# Side-chain swaps in a nanobody designed against a Xanthomonadaceae membrane protein

Target, a Xanthomonadaceae membrane protein or one domain of it: MAVAEAESASAAPDAATEADYRQSVSKALAKTPGVIRGIWQTQLTLVIDRSGDDAQVWPRICKEVERYPSLRTVRIQLNPRPDHDEPVRWRQCRTF

Starting nanobody (VHH): QVQLQESGGGLVQPGGSLRLSCAASGLTSRIREMGWFRQAPGKEREFVAMIMTSIGITDYADSVKGRFTISRDNGKNTVYLQMDSLKPEDTAVYYCAALVILRYDEDYVDLEISWGQGTQVTVSS

The modelled site comprises the target strand from Arg89 to Cys93, the adjoining Arg94, helix residue Trp58, and a patch formed by Thr42 to Thr45, Thr73 and Arg75. The binder's CDR3 pairs with the strand, while CDR2 lies against the patch. Numbering is sequential along each chain and follows no antibody scheme. All structures and binding effects are computed estimates that await experimental confirmation.

Every swap is in the binder. Each mutant is made from, and compared with, the working design: the best so far, initially the starting nanobody.

1. In p.Met52Leu/p.Leu111Phe, the original Met52 rests on target Thr73, while Leu111 shares a backbone hydrogen bond with target Trp90 and lies against Trp90, Arg91 and Gln92. The swaps are predicted to make the binder less potent. No reliable bound arrangement emerges, so the new contacts are unknown. A rigid ring at 111 may fit the strand less well than leucine.

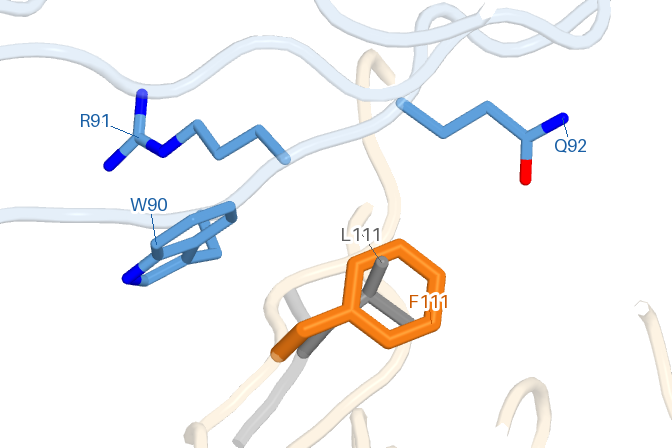
The p.Leu111Phe swap, with the old side chain in gray, the new one in orange, and target Trp90, Arg91 and Gln92 in blue. Throughout, dashed lines are the polar contacts of just the one model drawn; the text goes by what most predictions agree on, which may be fewer bonds.

2. Mutant p.Glu33Asn/p.Val109Thr alters Glu33 in CDR1, salt-bridged to target Arg75, and Val109 in CDR3, backbone-paired with target Gln92. The expectation is that binding weakens greatly. The complex cannot be modelled with confidence. Losing the salt bridge without compensation, or adding a hydroxyl at 109, could each be responsible.

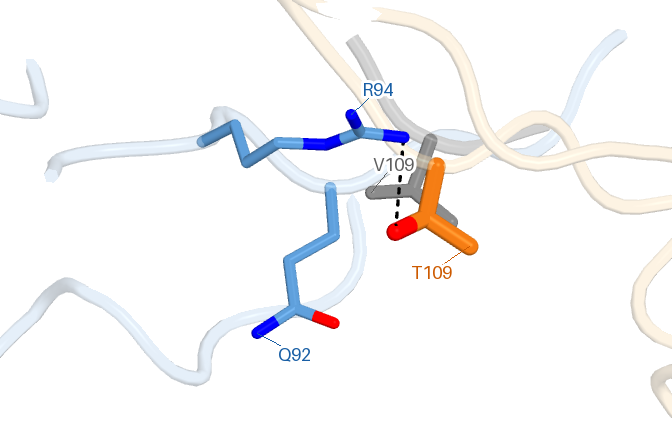
The p.Val109Thr swap beside target Gln92 and Arg94.

3. Mutant p.Met50Gln/p.Tyr108Gln replaces Met50, which lies against target Arg75, and Tyr108, which contacts target Trp58 and Arg91 and hydrogen-bonds to the latter. Predicted affinity is severely compromised, and the binder's placement is uncertain. Glutamine probably substitutes poorly for these broad, largely nonpolar contacts.

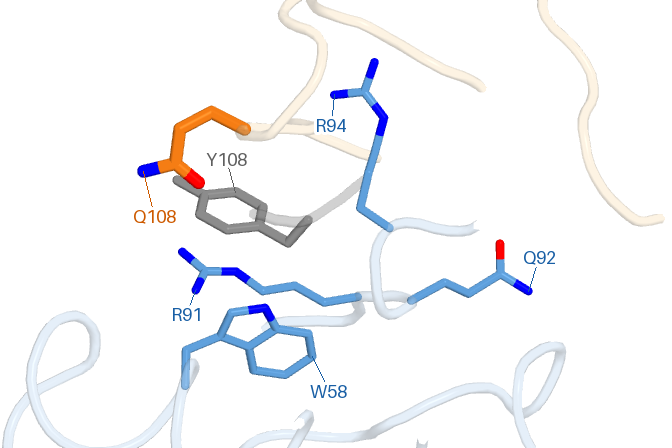
The p.Tyr108Gln swap, overlaid on the earlier pose, with target Trp58, Arg91, Gln92 and Arg94.

4. In p.Asp59Phe/p.Tyr104Glu, the original Asp59 of CDR2 hydrogen-bonds to target Thr42, touches Leu44 and forms a salt bridge with Arg75. Binder Tyr104 only grazes target Arg94. In the computed comparison, the mutant underperforms the working design. Its contacts are unresolved, but phenylalanine can supply neither of the aspartate's polar interactions, a plausible cause.

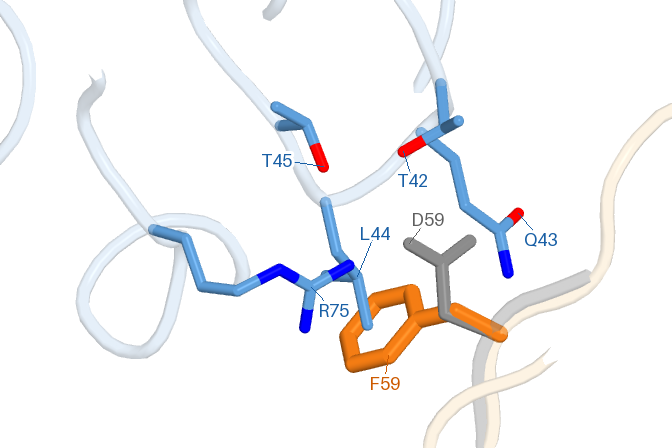
The p.Asp59Phe swap, overlaid on the earlier pose, with target Thr42 to Thr45 and Arg75.

5. Mutant p.Glu33Trp/p.Val109Ile again changes the salt-bridge partner of target Arg75 and the backbone partner of target Gln92. The swaps are predicted to make the binder more potent, and this becomes the working design. Trp33 lies against target Arg75, and Ile109 keeps the backbone bond. Binder Phe37, Phe47 and Asp59 gain packing with target Trp90, Arg75 and Thr42, respectively. An indole against the arginine's flat, charged group may more than repay the lost salt bridge, although the larger Ile109 could also contribute.

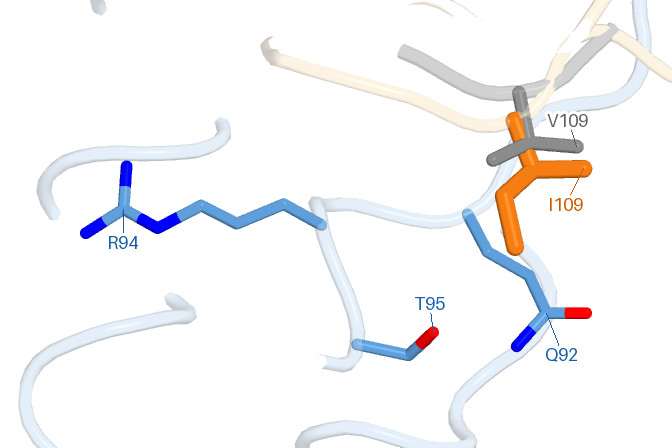
The p.Val109Ile swap beside target Gln92, Arg94 and Thr95.

6. Mutant p.Asp59Glu/p.Tyr108Glu alters Asp59, which now hydrogen-bonds to target Thr42 and Thr45 while bridging to Arg75, and Tyr108, which rests on target Trp58 and Arg91. Binding is expected to weaken sharply. No dependable complex is obtained. Even one extra methylene at 59 may misalign the polar network, and a negative charge at 108 may be no replacement for a ring.

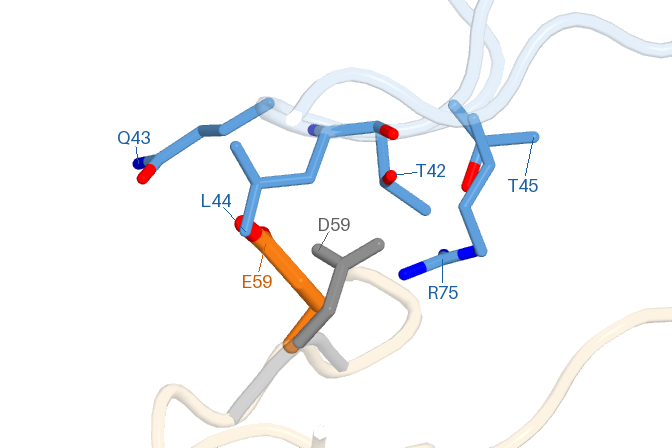
The p.Asp59Glu swap, overlaid on the earlier pose, with target Thr42 to Thr45 and Arg75.

7. Mutant p.Trp33Gln/p.Ile109Thr replaces the indole on target Arg75 and the isoleucine paired with target Gln92. Computed affinity is heavily compromised, with no clear binding geometry. As in mutant 2, an amide at 33 accompanies threonine at 109, so their effects cannot be separated. Here, lost nonpolar surface at either position is a reasonable explanation.

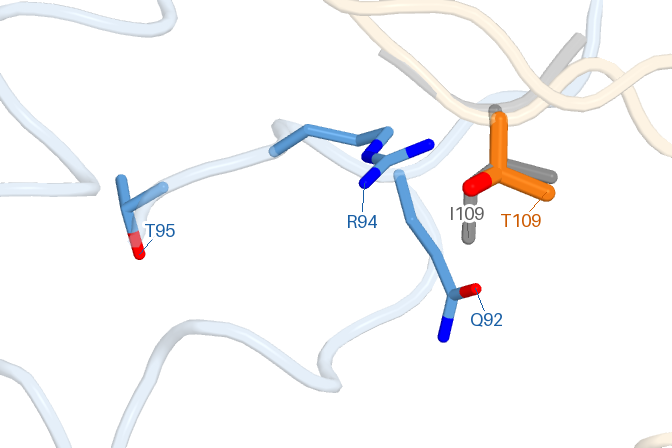
The p.Ile109Thr swap beside target Gln92, Arg94 and Thr95.

8. In p.Ile57Gln/p.Asp59Trp, the original Ile57 only brushes target Leu44 and Thr73, whereas Asp59 bonds to target Thr42, Thr45 and Arg75. The mutant is predicted to fall far short of the working design. Its position on the target is undetermined, but bulky, uncharged tryptophan seems unlikely to sustain the aspartate's network.

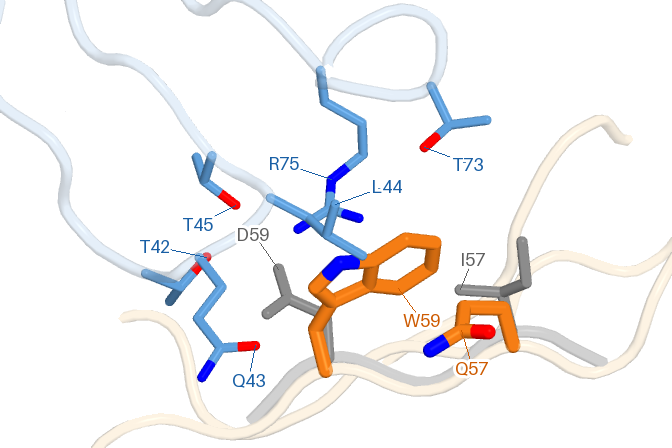
The p.Ile57Gln/p.Asp59Trp swaps, overlaid on the earlier pose, with target Thr42 to Thr45, Thr73 and Arg75.

9. Mutant p.Leu99Lys/p.Leu111Met changes two CDR3 leucines: Leu99 contacts target Arg75 and Trp90, and Leu111 contacts target Trp90 and Arg91. The swaps are predicted to leave the binder much less potent. New contacts cannot be assigned. Lysine at 99 may be repelled by target Arg75, and flexible methionine may pack less snugly than leucine.

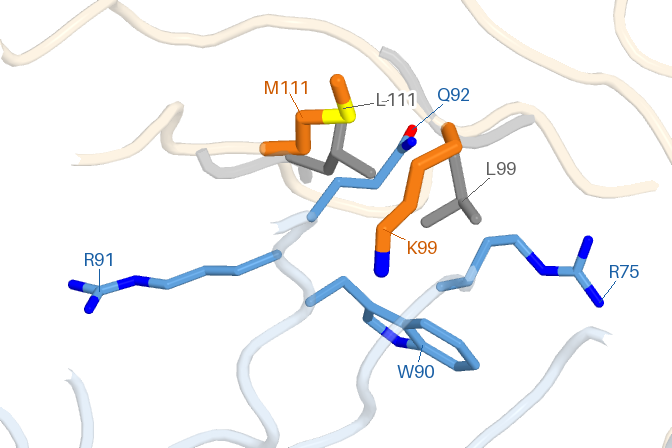
The p.Leu99Lys/p.Leu111Met swaps, overlaid on the earlier pose, with target Arg75 and Trp90 to Gln92.

10. Mutant p.Ile57Ala/p.Ile109Asn alters Ile57, at the fringe of target Leu44 and Thr73, and Ile109, backbone-bonded to target Gln92. The expectation is much weaker binding. The bound structure is uncertain. Asparagine favors strands less than isoleucine does, but strand-friendly threonine also appears in poorly faring mutants, so polarity at 109 may be the shared problem.

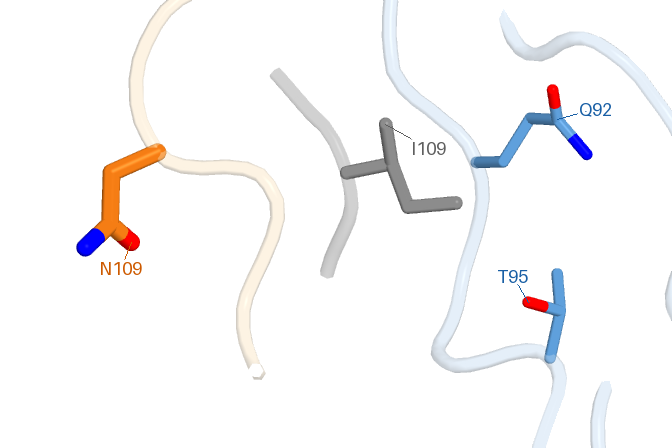
The p.Ile109Asn swap, overlaid on the earlier pose, with target Gln92 and Thr95.

11. In p.Tyr104Asn/p.Asp107Glu, the original Tyr104 has no persistent target contact, and Asp107 shares a backbone hydrogen bond with target Arg94. Predicted affinity is essentially unaltered, and the swaps are not carried forward. Asn104 hydrogen-bonds to target Arg94, which Glu107 only skims. Binder Ile57 and Asp110 gain packing against target Thr73 and Arg91, respectively. These gains may simply offset the lost backbone bond.

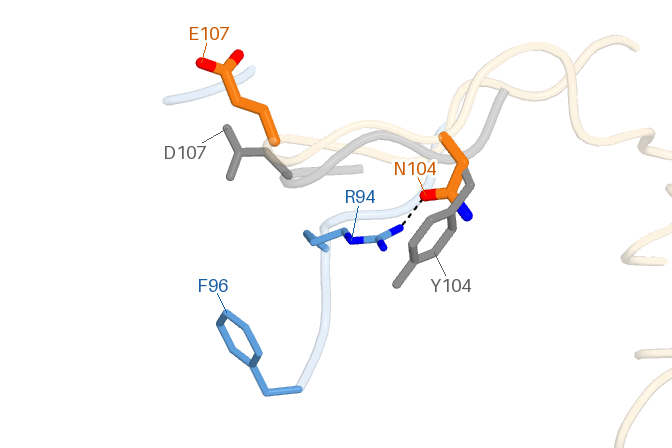
The p.Tyr104Asn/p.Asp107Glu swaps beside target Arg94 and Phe96.

12. Mutant p.Arg32Gln/p.Tyr108Pro replaces Arg32 of CDR1, which touches and hydrogen-bonds to target Gln92, and Tyr108, seated on target Trp58 and Arg91. As modelled, it greatly underperforms the working design and finds no convincing bound position. Proline removes the aromatic surface and may also distort the backbone next to the paired strand.

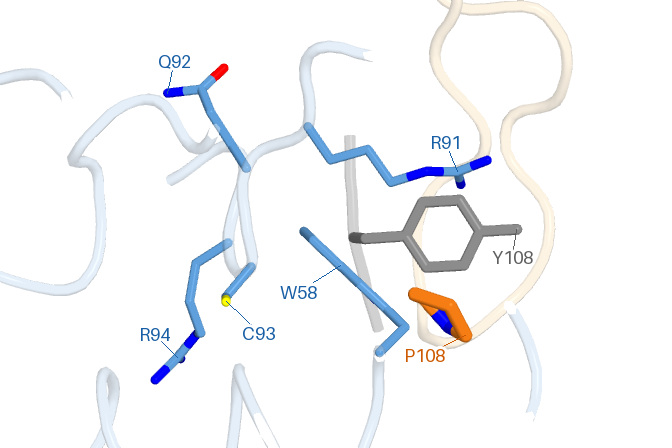
The p.Tyr108Pro swap beside target Trp58 and Arg91 to Arg94.

13. Mutant p.Asp59Tyr/p.Tyr108Leu changes the carboxylate bonded to target Thr42, Thr45 and Arg75, and the ring on target Trp58 and Arg91. The binder is predicted to become far less potent. Its interface is unresolved. Tyrosine at 59 cannot form the salt bridge, which alone might explain the result, so whether leucine could serve at 108 remains open.

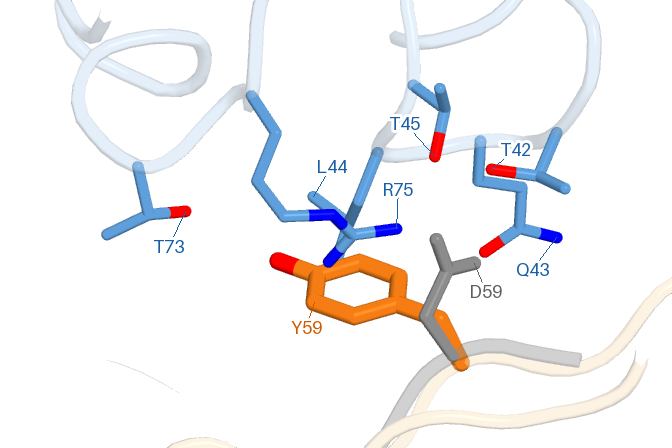
The p.Asp59Tyr swap, overlaid on the earlier pose, with target Thr42 to Thr45, Thr73 and Arg75.

14. Mutant p.Ile109Gln/p.Leu111Trp alters the residues whose backbones pair with target Gln92 and Trp90, respectively. Binding is expected to weaken greatly, and no trustworthy arrangement is found. A polar side chain at 109 and an oversized one at 111 could each unsettle the pairing, even though its hydrogen bonds use only backbone atoms.

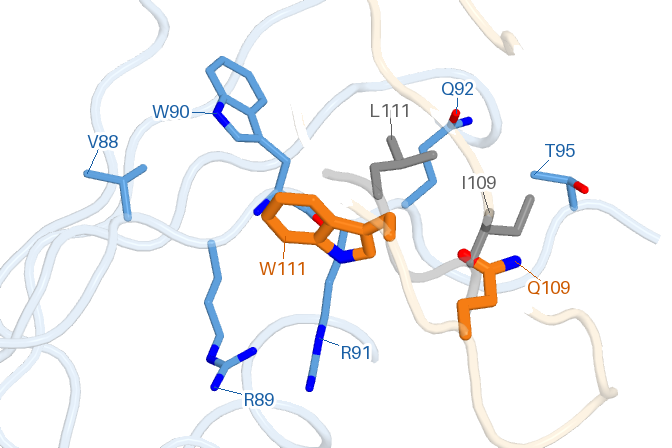
The p.Ile109Gln/p.Leu111Trp swaps, overlaid on the earlier pose, with target Val88 to Gln92 and Thr95.

15. In p.Asp110Arg/p.Leu111Asn, the original Asp110 forms a salt bridge with target Arg91, and Leu111 lies against target Trp90 and Arg91. Predicted affinity is severely compromised. The binder cannot be placed reliably. Charge reversal probably turns attraction into repulsion, while asparagine removes the neighboring hydrophobic packing.

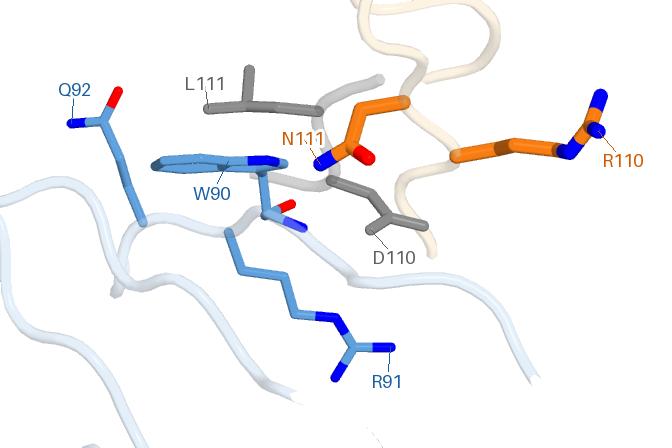
The p.Asp110Arg/p.Leu111Asn swaps, overlaid on the earlier pose, with target Trp90 to Gln92.

16. Mutant p.Thr58Ile/p.Leu111Glu changes Thr58 of CDR2, in marginal contact with target Leu44, and Leu111, on target Trp90 and Arg91. It is computed to perform far below the working design, with its contacts undefined. Although target Arg91 is close, glutamate may be poorly accommodated against the nonpolar ring of Trp90.

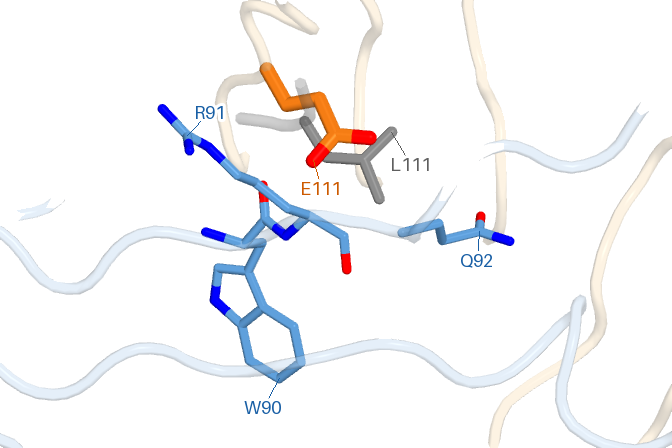
The p.Leu111Glu swap, overlaid on the earlier pose, with target Trp90 to Gln92.

17. Mutant p.Arg32His/p.Leu99Tyr replaces Arg32, which touches and hydrogen-bonds to target Gln92, and Leu99, which contacts target Arg75 and Trp90. The swaps are predicted to make the binder more potent, and this becomes the working design. His32 keeps the hydrogen bond without the packing, Tyr99 keeps both of the leucine's partners, and binder Phe37 loses its packing with target Trp90. The contacts alone do not explain the gain. A ring at 99 may suit the flat arginine and tryptophan groups better, but neither swap is tested alone.

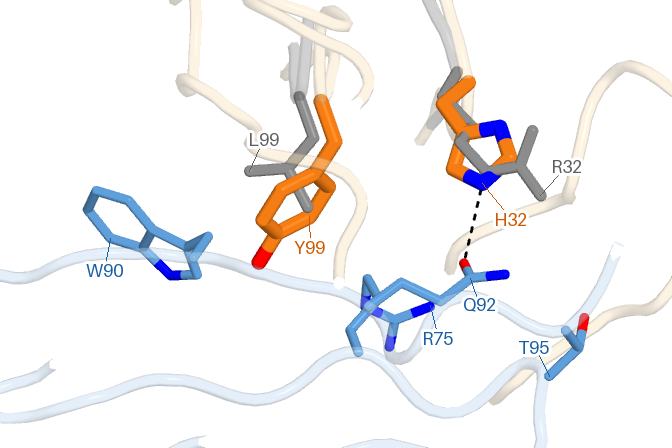
The p.Arg32His/p.Leu99Tyr swaps beside target Arg75, Trp90, Gln92 and Thr95.

The best design overall carries p.Arg32His/p.Glu33Trp/p.Leu99Tyr/p.Val109Ile, from mutants 5 and 17. It is predicted to bind far better than the starting nanobody, and its interface is modelled with moderate confidence.

Final nanobody: QVQLQESGGGLVQPGGSLRLSCAASGLTSRIHWMGWFRQAPGKEREFVAMIMTSIGITDYADSVKGRFTISRDNGKNTVYLQMDSLKPEDTAVYYCAAYVILRYDEDYIDLEISWGQGTQVTVSS

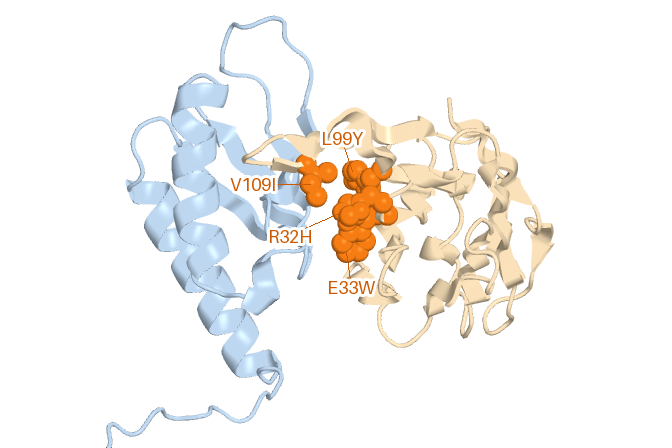
The whole final complex, with the target in pale blue, the binder in pale orange, and side chains that differ from the start as orange spheres.

Because all swaps come in pairs, preferences at single positions are inferences. Around target Arg75, the predictions favor aromatic and nonpolar packing together with a short acidic side chain. Binder Trp33, Phe47, Met50 and Tyr99 supply the packing, while Asp59 supplies the salt bridge and hydrogen-bonds to target Thr42 and Thr45. Every mutant that replaces Asp59, even with glutamate, is predicted to bind less well.

Along the target strand, the predictions favor a CDR3 that pairs backbone to backbone and carries branched, nonpolar side chains: Ile109 opposite target Gln92 and Leu111 opposite target Trp90. Around them, binder Tyr108 rests on target Trp58 and Arg91, Asp110 balances the charge of target Arg91, Ile113 covers target Trp90, and histidine or arginine at 32 hydrogen-bonds to target Gln92. Binder positions 104 and 107 appear more tolerant. The changes the predictions disfavor are amides at 33, bulk or extra length at 59, positive charge at 99 or 110, loss of the aromatic ring at 108, polar side chains at 109, and any tested departure from leucine at 111.